Tuning a minibinder against a Bacteroidota ECF-type sigma factor

The binder covers a broad, mostly helical surface of an RNA polymerase ECF-type sigma factor from Bacteroidota, where hydrophobic patches lie among charged side chains. It is a 68-residue minibinder, and all three of its helices touch that surface. Every structure and outcome here is computed, not measured.

Target sequence: MTKQDFKLNVFSLSERLFPMVARLLGNNANAEDAIQEIMIKLWNKRSQLEQHPNINGLVILTARNYCLDILRKKTRVLEDSTNELRVLKNTKQNSDLEWKELNNIILKILKNIPEQQKEVFLMRDVDGYEFSEIAAAMEIKIEHVRVLLSRARKQIGIALEKNYDYERGTY

Starting binder: MSPLKALRAIMKALANGTITPDQAASLLGKLLRKFRRERFRRSSFSSESSPERFRERLEKFLDEELDD

The two are predicted to dock like this:
């Protein structure tokens, strides 16, 4: 794989990786640094990428694993796919109280959803990845992705109804 | 429409039976995507980490650091 081929087929995915990487790492600057390192790793593996039947899936898998390894090395990783929302909770820009309240509600909605189901929802409905890309990145069968997504959406619906009743004062 | 009002509208529509749980979850996902995009722009306001400048820096790095 030439440098030009790499730029066309791998580097072009960098913008698609950014939402997921920023979400996992919880910081935009850390995400930029991580994507730079991910691109170096992918370049060093370019022969393997060139022969892979699903380059996009392998790129996304590599990026996700890199982020998870960073989180594990900190030894305080709370395997929480919503790290971005937790960071927003602590920003100095508290002038937007409505934004802070929104984050608290969203964290409450997602809190009790099993992590694998939550991640499939986030990758599909928030990050915008296709089912085949999610299946490759999570190393599961595409039909398992569909089952997990269906379960996640059902649990989100229950959580949304529960939080709506709480806000109205159900008495 | 404010982001909190949008979330409350989704919750109300679900409670009223106007949308299904799948539709509500999908709308929540789109809401989160929109606010992440808007939030990213605000963070970039205080630094040179906008998406456009990030892509330019990364492309330059690849051109300079990677062998053909």

The first design changes arginine 8 to lysine in binder helix 1, where the arginine forms salt bridges with target Glu101 and Glu167. The variant's predicted grip is no tighter or looser than before. Lys8 keeps only the Glu101 bridge, suggesting that the Glu167 pairing is dispensable. The starting binder stays.

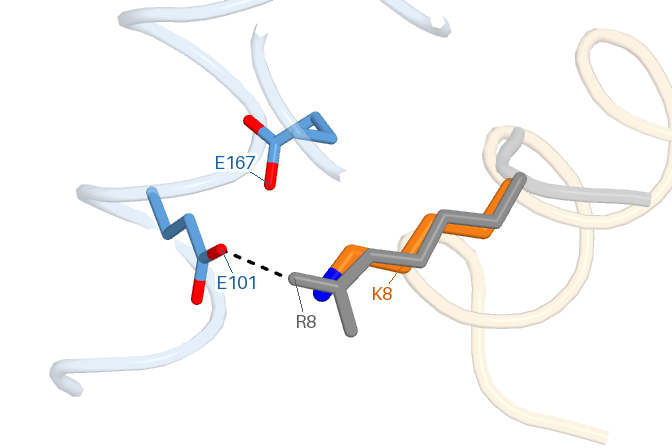
Arginine 8 to lysine near target Glu101 and Glu167, with the old side chain gray, the new one orange and target residues blue. Only one of the repeated predictions is pictured each time, with dashes for its possible hydrogen bonds; the text follows the consensus of the predictions, so the two can differ.

The next design combines leucine 4 to tryptophan, arginine 42 to lysine, leucine 66 to serine and aspartate 67 to threonine. Leu4 lies against target Glu98, Glu101 and Leu102, and Arg42 pairs with target Asp96. Leu66 makes a backbone hydrogen bond to target Lys3 and rests on Trp43, which binder Asp67 grazes. The model estimates that these mutations diminish binding, so they are dropped. Trp4 trades target Leu102 for Ile105, Ser66 keeps only Trp43, and Lys42 and Thr67 have no stable partner. Extra bulk at position 4 or a smaller hydrophobic surface at 66 could be responsible, but neither is tested alone.

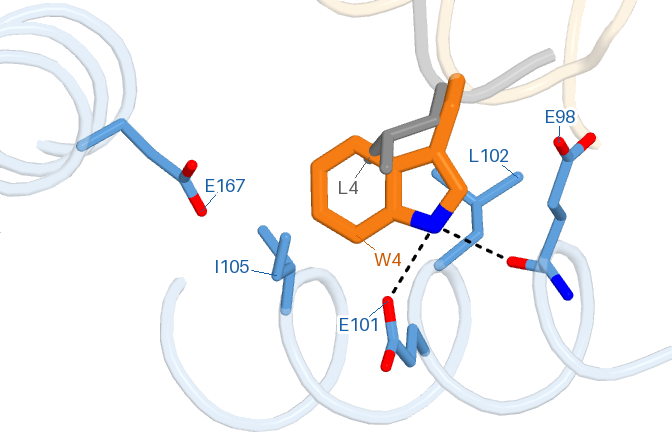
Leucine 4 to tryptophan near target Glu98, Glu101, Leu102 and Ile105.

Arginine 55 to tyrosine replaces a helix 3 residue that leans on target Phe11 and Glu15. This binder is predicted to perform like the best design so far and is set aside. Tyr55 touches target Ser14 and Glu15, apparently an even exchange.

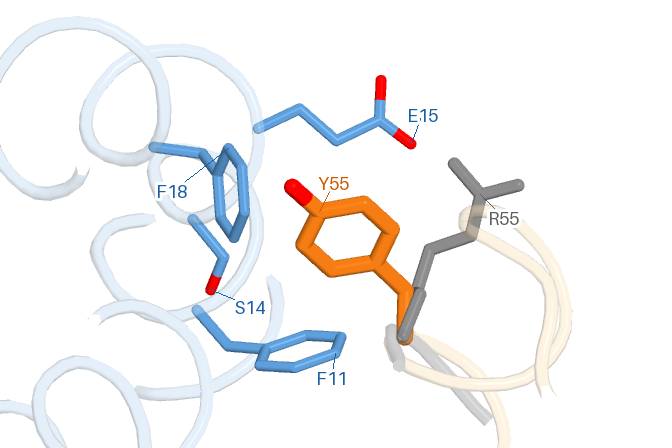
Arginine 55 to tyrosine with target Phe11, Ser14 and Glu15.

Phenylalanine 40 to leucine removes a helix 2 ring that meets target Phe18 and Asn28. The modelled association is on par with the best design so far, so Phe40 stays. Leucine reaches the same partners, which suggests the ring is not essential.

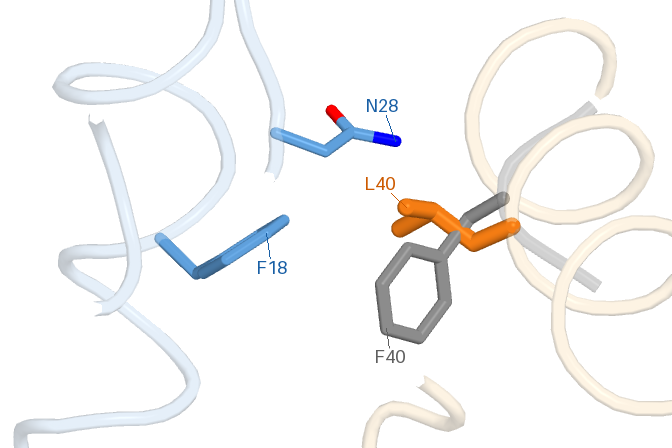
Phenylalanine 40 to leucine beside target Phe18 and Asn28.

Proline 21 to histidine alters the start of helix 2, where the proline only brushes target Arg153 and Gly157. By prediction, this is likely an improvement, and it becomes the best design so far. His21 hydrogen-bonds to target Lys154 and Glu161 and fits against Lys154, Gly157 and Ile158. The imidazole can both donate and accept hydrogen bonds, so it probably engages a polar site that proline leaves unused.

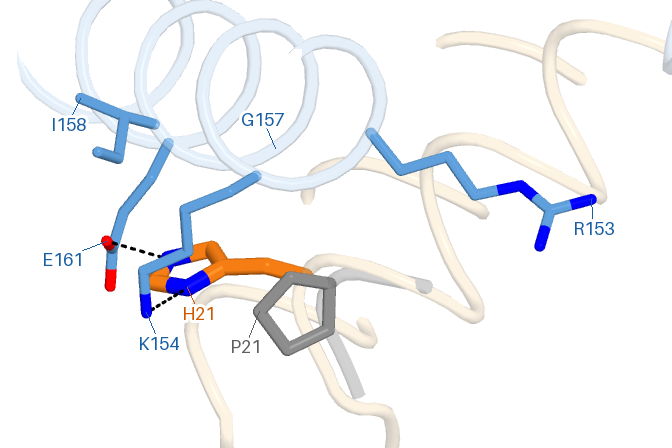
Proline 21 to histidine among target Arg153, Lys154, Gly157, Ile158 and Glu161.

With His21 carried forward, serine 2 to threonine changes a loop residue that hydrogen-bonds to target Glu98. The computed grip is neither tighter nor looser, and serine stays. Thr2 keeps the bond and adds packing against Glu98, but its extra methyl seems to matter little.

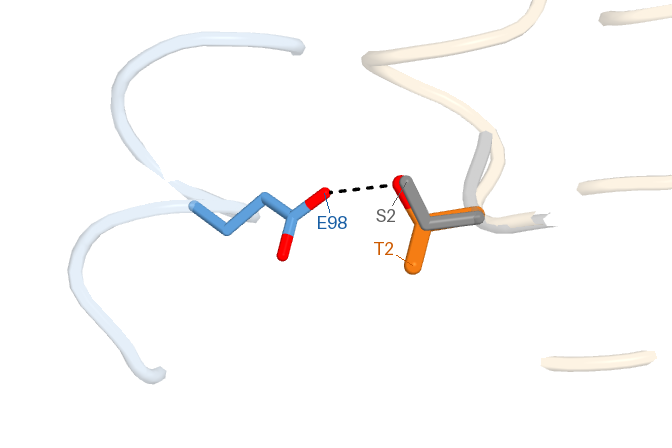
Serine 2 to threonine beside target Glu98.

Another design joins phenylalanine 35 to glycine, arginine 36 to leucine, glutamate 38 to arginine and phenylalanine 45 to tyrosine. In helix 2, Phe35 rests on target Trp99 and Arg36 pairs with target Asp127, while binder Glu38 and loop residue Phe45 have no lasting contact. The model estimates no change in binding, and the set is not kept. Gly35 hardly reaches target Trp99, but Arg38 now lies against it. Leu36 meets target Arg23, and Tyr45 stays free. Arg38 may compensate for the missing ring, though the effects cannot be separated.

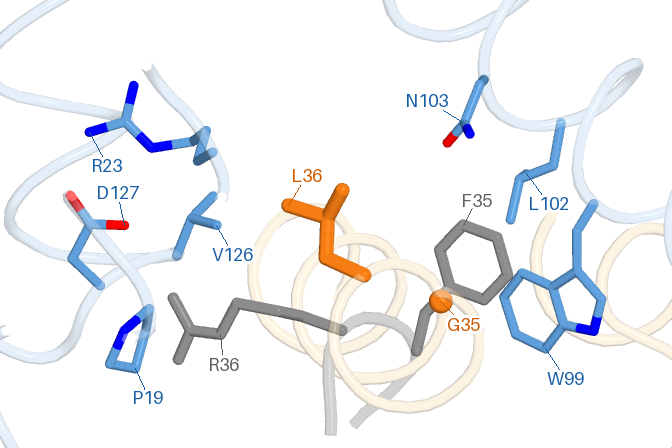
Arginine 36 to leucine and phenylalanine 35 to glycine near target Arg23, Trp99 and Asp127.

Leucine 62 to phenylalanine enlarges a helix 3 residue touching target Phe11 and Met39. This binder is expected to perform like the best design so far, so Leu62 remains. The ring also reaches target Phe6 and Trp43, while binder Arg55 loses Phe11, possibly offsetting the gain.

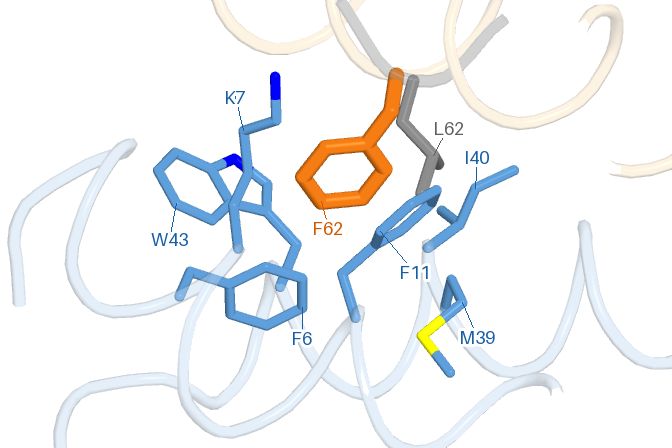
Leucine 62 to phenylalanine among target Phe6, Phe11, Met39 and Trp43.

Next come arginine 8 to glutamine, leucine 28 to valine, glutamate 59 to tryptophan and aspartate 63 to arginine, together. Arg8 pairs with target Glu101 and Glu167, and Leu28 in helix 2 touches target Ile106. In helix 3, Glu59 and Asp63 both pair with target Lys7, and they contact Phe11 and Lys3 respectively. The predicted association matches the best design so far, and none is adopted. Those salt bridges disappear, but Val28 adds target Leu160, Trp59 covers target Lys7 and Phe11, and Arg63 retains a backbone hydrogen bond to target Lys3. Either the charge pairs contribute little or the new packing makes up for them.

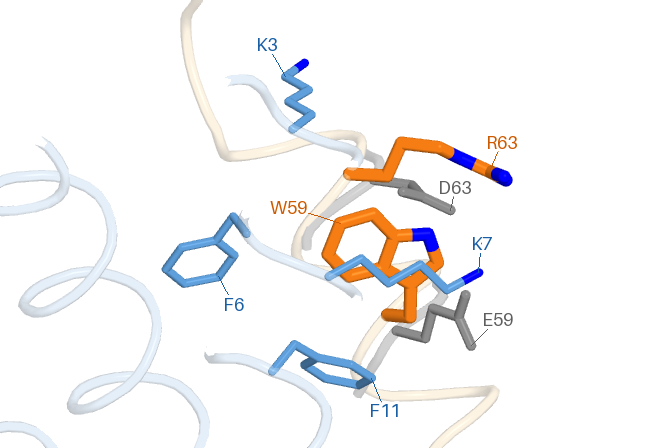
Glutamate 59 to tryptophan and aspartate 63 to arginine near target Lys3, Lys7 and Phe11.

The following design carries phenylalanine 45 to alanine, arginine 55 to glutamine, leucine 62 to phenylalanine and aspartate 68 to asparagine. Phe45 has no stable partner, Arg55 touches target Phe11, Leu62 touches target Phe11 and Met39, and terminal Asp68 skims target Trp43 and Arg46. The combination is likely a wash in the model and is left behind. Gln55 meets target Glu15, Phe62 spreads over target Lys3, Phe6, Lys7, Phe11 and Trp43, and the other two stay free. Again, wider contact at position 62 brings no evident benefit.

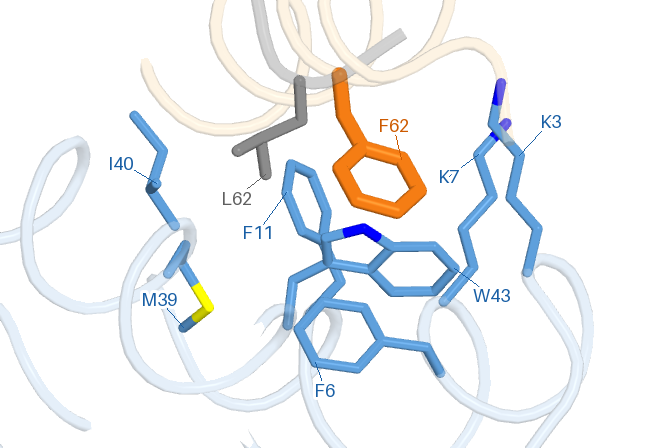
Leucine 62 to phenylalanine with target Lys3, Phe6, Lys7, Phe11 and Trp43.

Aspartate 22 to glutamate lengthens a helix 2 side chain lying against target Arg153. The modelled grip is unchanged, so the mutation is not taken up here. Glu22 keeps that contact and hydrogen-bonds to target Ser150, a bond that may do little more than replace one with water.

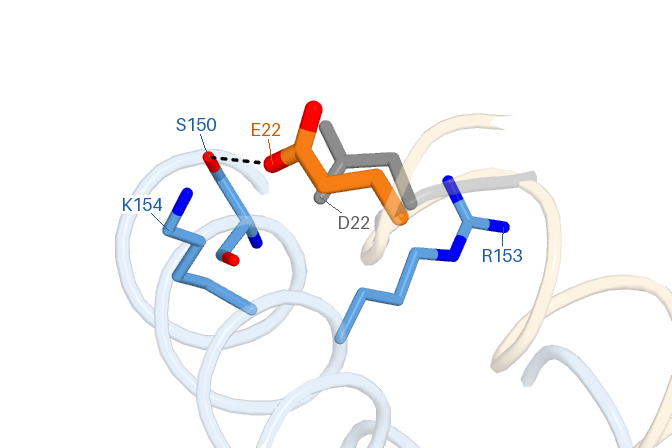
Aspartate 22 to glutamate near target Ser150 and Arg153.

Phenylalanine 61 to tyrosine adds a hydroxyl to a helix 3 ring resting on target Gln36 and Ile40. The model estimates that binding does not change, and the best design so far stands. Tyr61 has the same partners, so the hydroxyl appears to add nothing.

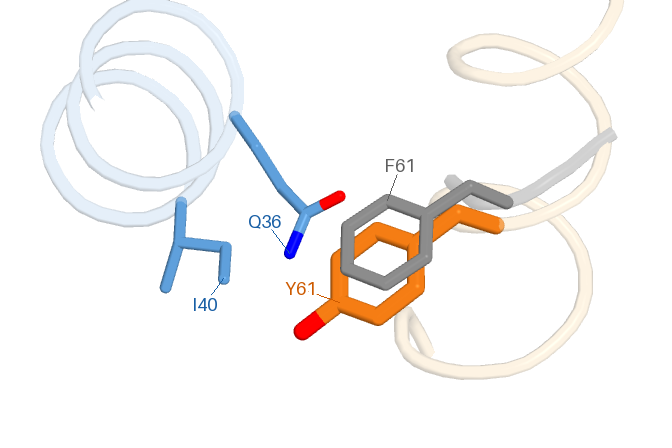
Phenylalanine 61 to tyrosine beside target Gln36 and Ile40.

Aspartate 22 to glutamate and phenylalanine 61 to tyrosine then return alongside serine 26 to isoleucine and phenylalanine 54 to leucine. Asp22 and Phe61 start with the contacts just described. Ser26 in helix 2 grazes target Asp125, and Phe54 in helix 3 sits against target Glu32 and Ile35. This binder is predicted to outperform the best design so far, and all four mutations are carried forward. Glu22 bonds to target Ser150, Ile26 lies against target Arg153, Leu54 meets target Phe18 and Glu32, and Tyr61 keeps target Ile40. Binder Pro51 and Leu58 also pick up target Glu15 and Ile35, respectively.

Since Glu22 and Tyr61 are each neutral alone, the gain plausibly involves Ile26, Leu54 or a combined effect. Isoleucine may suit the arginine's hydrocarbon stem, and leucine may let helix 3 settle differently, but neither is isolated.

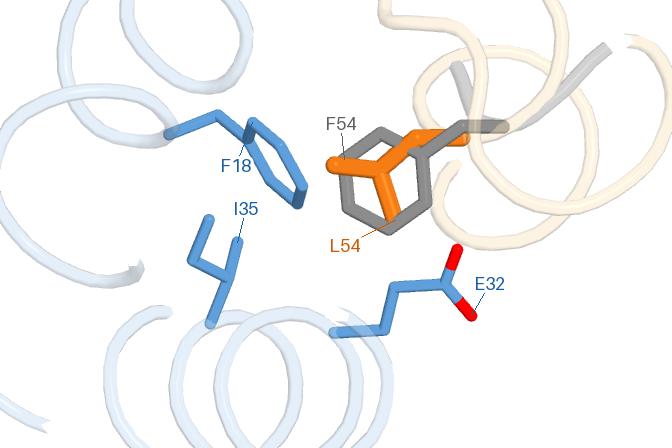
Phenylalanine 54 to leucine among target Phe18, Glu32 and Ile35.

On this new background, serine 2 to threonine again replaces the loop residue bonded to target Glu98. The computed association is level with the best design so far, and serine stays. Threonine once more keeps the bond and adds packing, so either hydroxyl seems to serve.

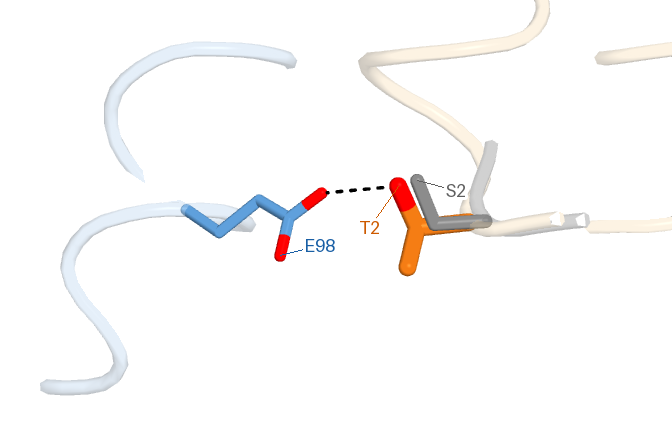
Serine 2 to threonine next to target Glu98.

Arginine 55 to glutamate reverses the charge of a residue that now touches target Phe11 and forms a salt bridge with Glu15. The prediction is a likely wash, so Arg55 remains. Glu55 keeps target Phe11 and pairs with Lys7 instead. Binder Glu59 gains a bridge to target Lys3, while binder Arg57 loses its bridge to target Glu32. With both charges nearby on the target, either sign can apparently find a partner.

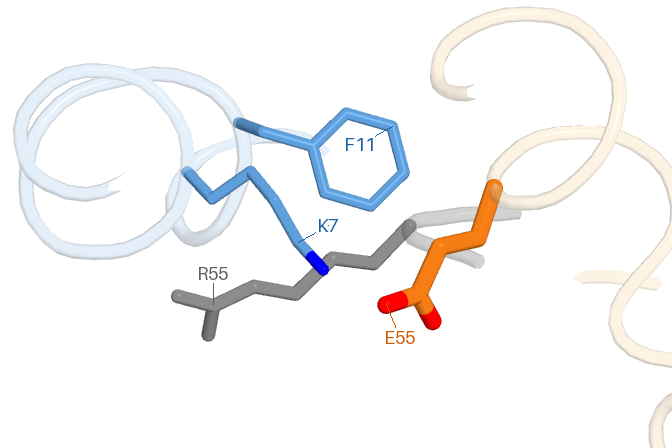
Arginine 55 to glutamate near target Lys7 and Phe11, with the old binder laid onto the new pose.

Alanine 15 to lysine extends a helix 1 residue that touches target Tyr164. The expected grip is no tighter or looser, and alanine is retained. Lys15 keeps that contact and pairs with target Asp165, but binder Arg8 loses its bridge to target Glu167, perhaps cancelling the benefit.

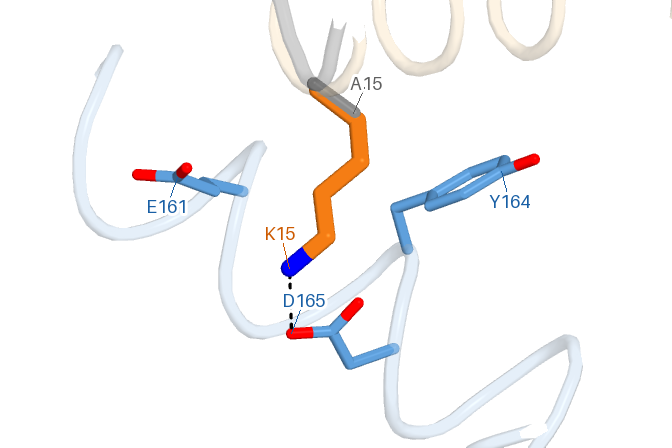
Alanine 15 to lysine near target Tyr164 and Asp165.

Phenylalanine 40 to arginine puts a charge where the ring rests on target Phe18. The model estimates no effect on binding, so Phe40 stays. Arg40 also lies against Phe18, suggesting that its long side chain, like leucine, offers enough packing surface.

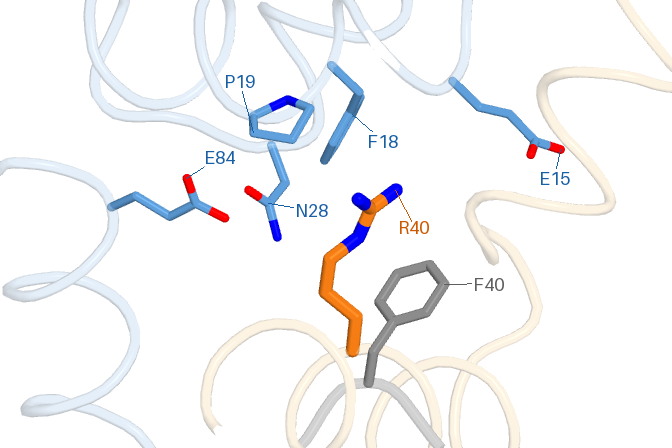
Phenylalanine 40 to arginine near target Glu15, Phe18 and Glu84.

The best design overall carries proline 21 to histidine, aspartate 22 to glutamate, serine 26 to isoleucine, phenylalanine 54 to leucine and phenylalanine 61 to tyrosine. It is predicted to bind far better than the starting binder, and its interface is modelled with confidence.

Final binder: MSPLKALRAIMKALANGTITHEQAAILLGKLLRKFRRERFRRSSFSSESSPERLRERLEKYLDEELDD

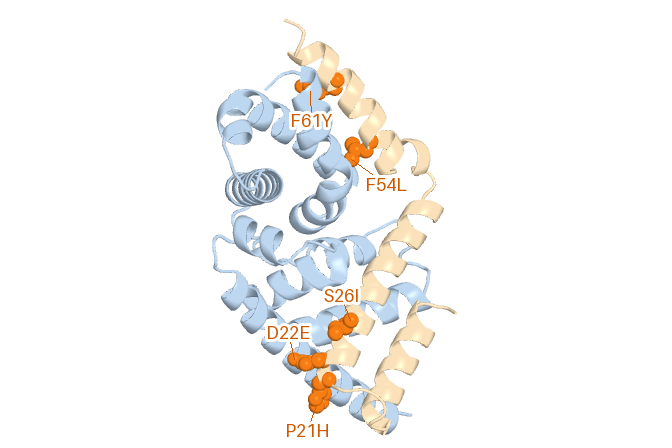
The whole final complex, with the target pale blue, the binder pale orange and side chains that differ from the start as orange spheres.

For this target, the predictions favor hydrophobic contact along all three binder helices. Leu4, Leu7, Met11 and Leu14 cover the surface around target Leu102, Ile105, Leu160 and Tyr164. Binder Leu28, Leu32 and Phe35 cover target Ile106, Val126 and Trp99, while binder Leu58, Leu62 and Leu66 cover target Phe11, Ile35 and Trp43. The clearest single preference is histidine at position 21, within hydrogen-bonding reach of target Glu161. Aliphatic side chains at 26 and 54 are favored as a set with Glu22 and Tyr61.

Positions 40 and 55 accept varied chemistry, and rearranging salt bridges or enlarging position 62 brings no predicted gain. The thing to avoid is the combination of a bulky residue at 4 and a small polar one at 66 with Lys42 and Thr67, although the predictions do not show which of these causes the loss.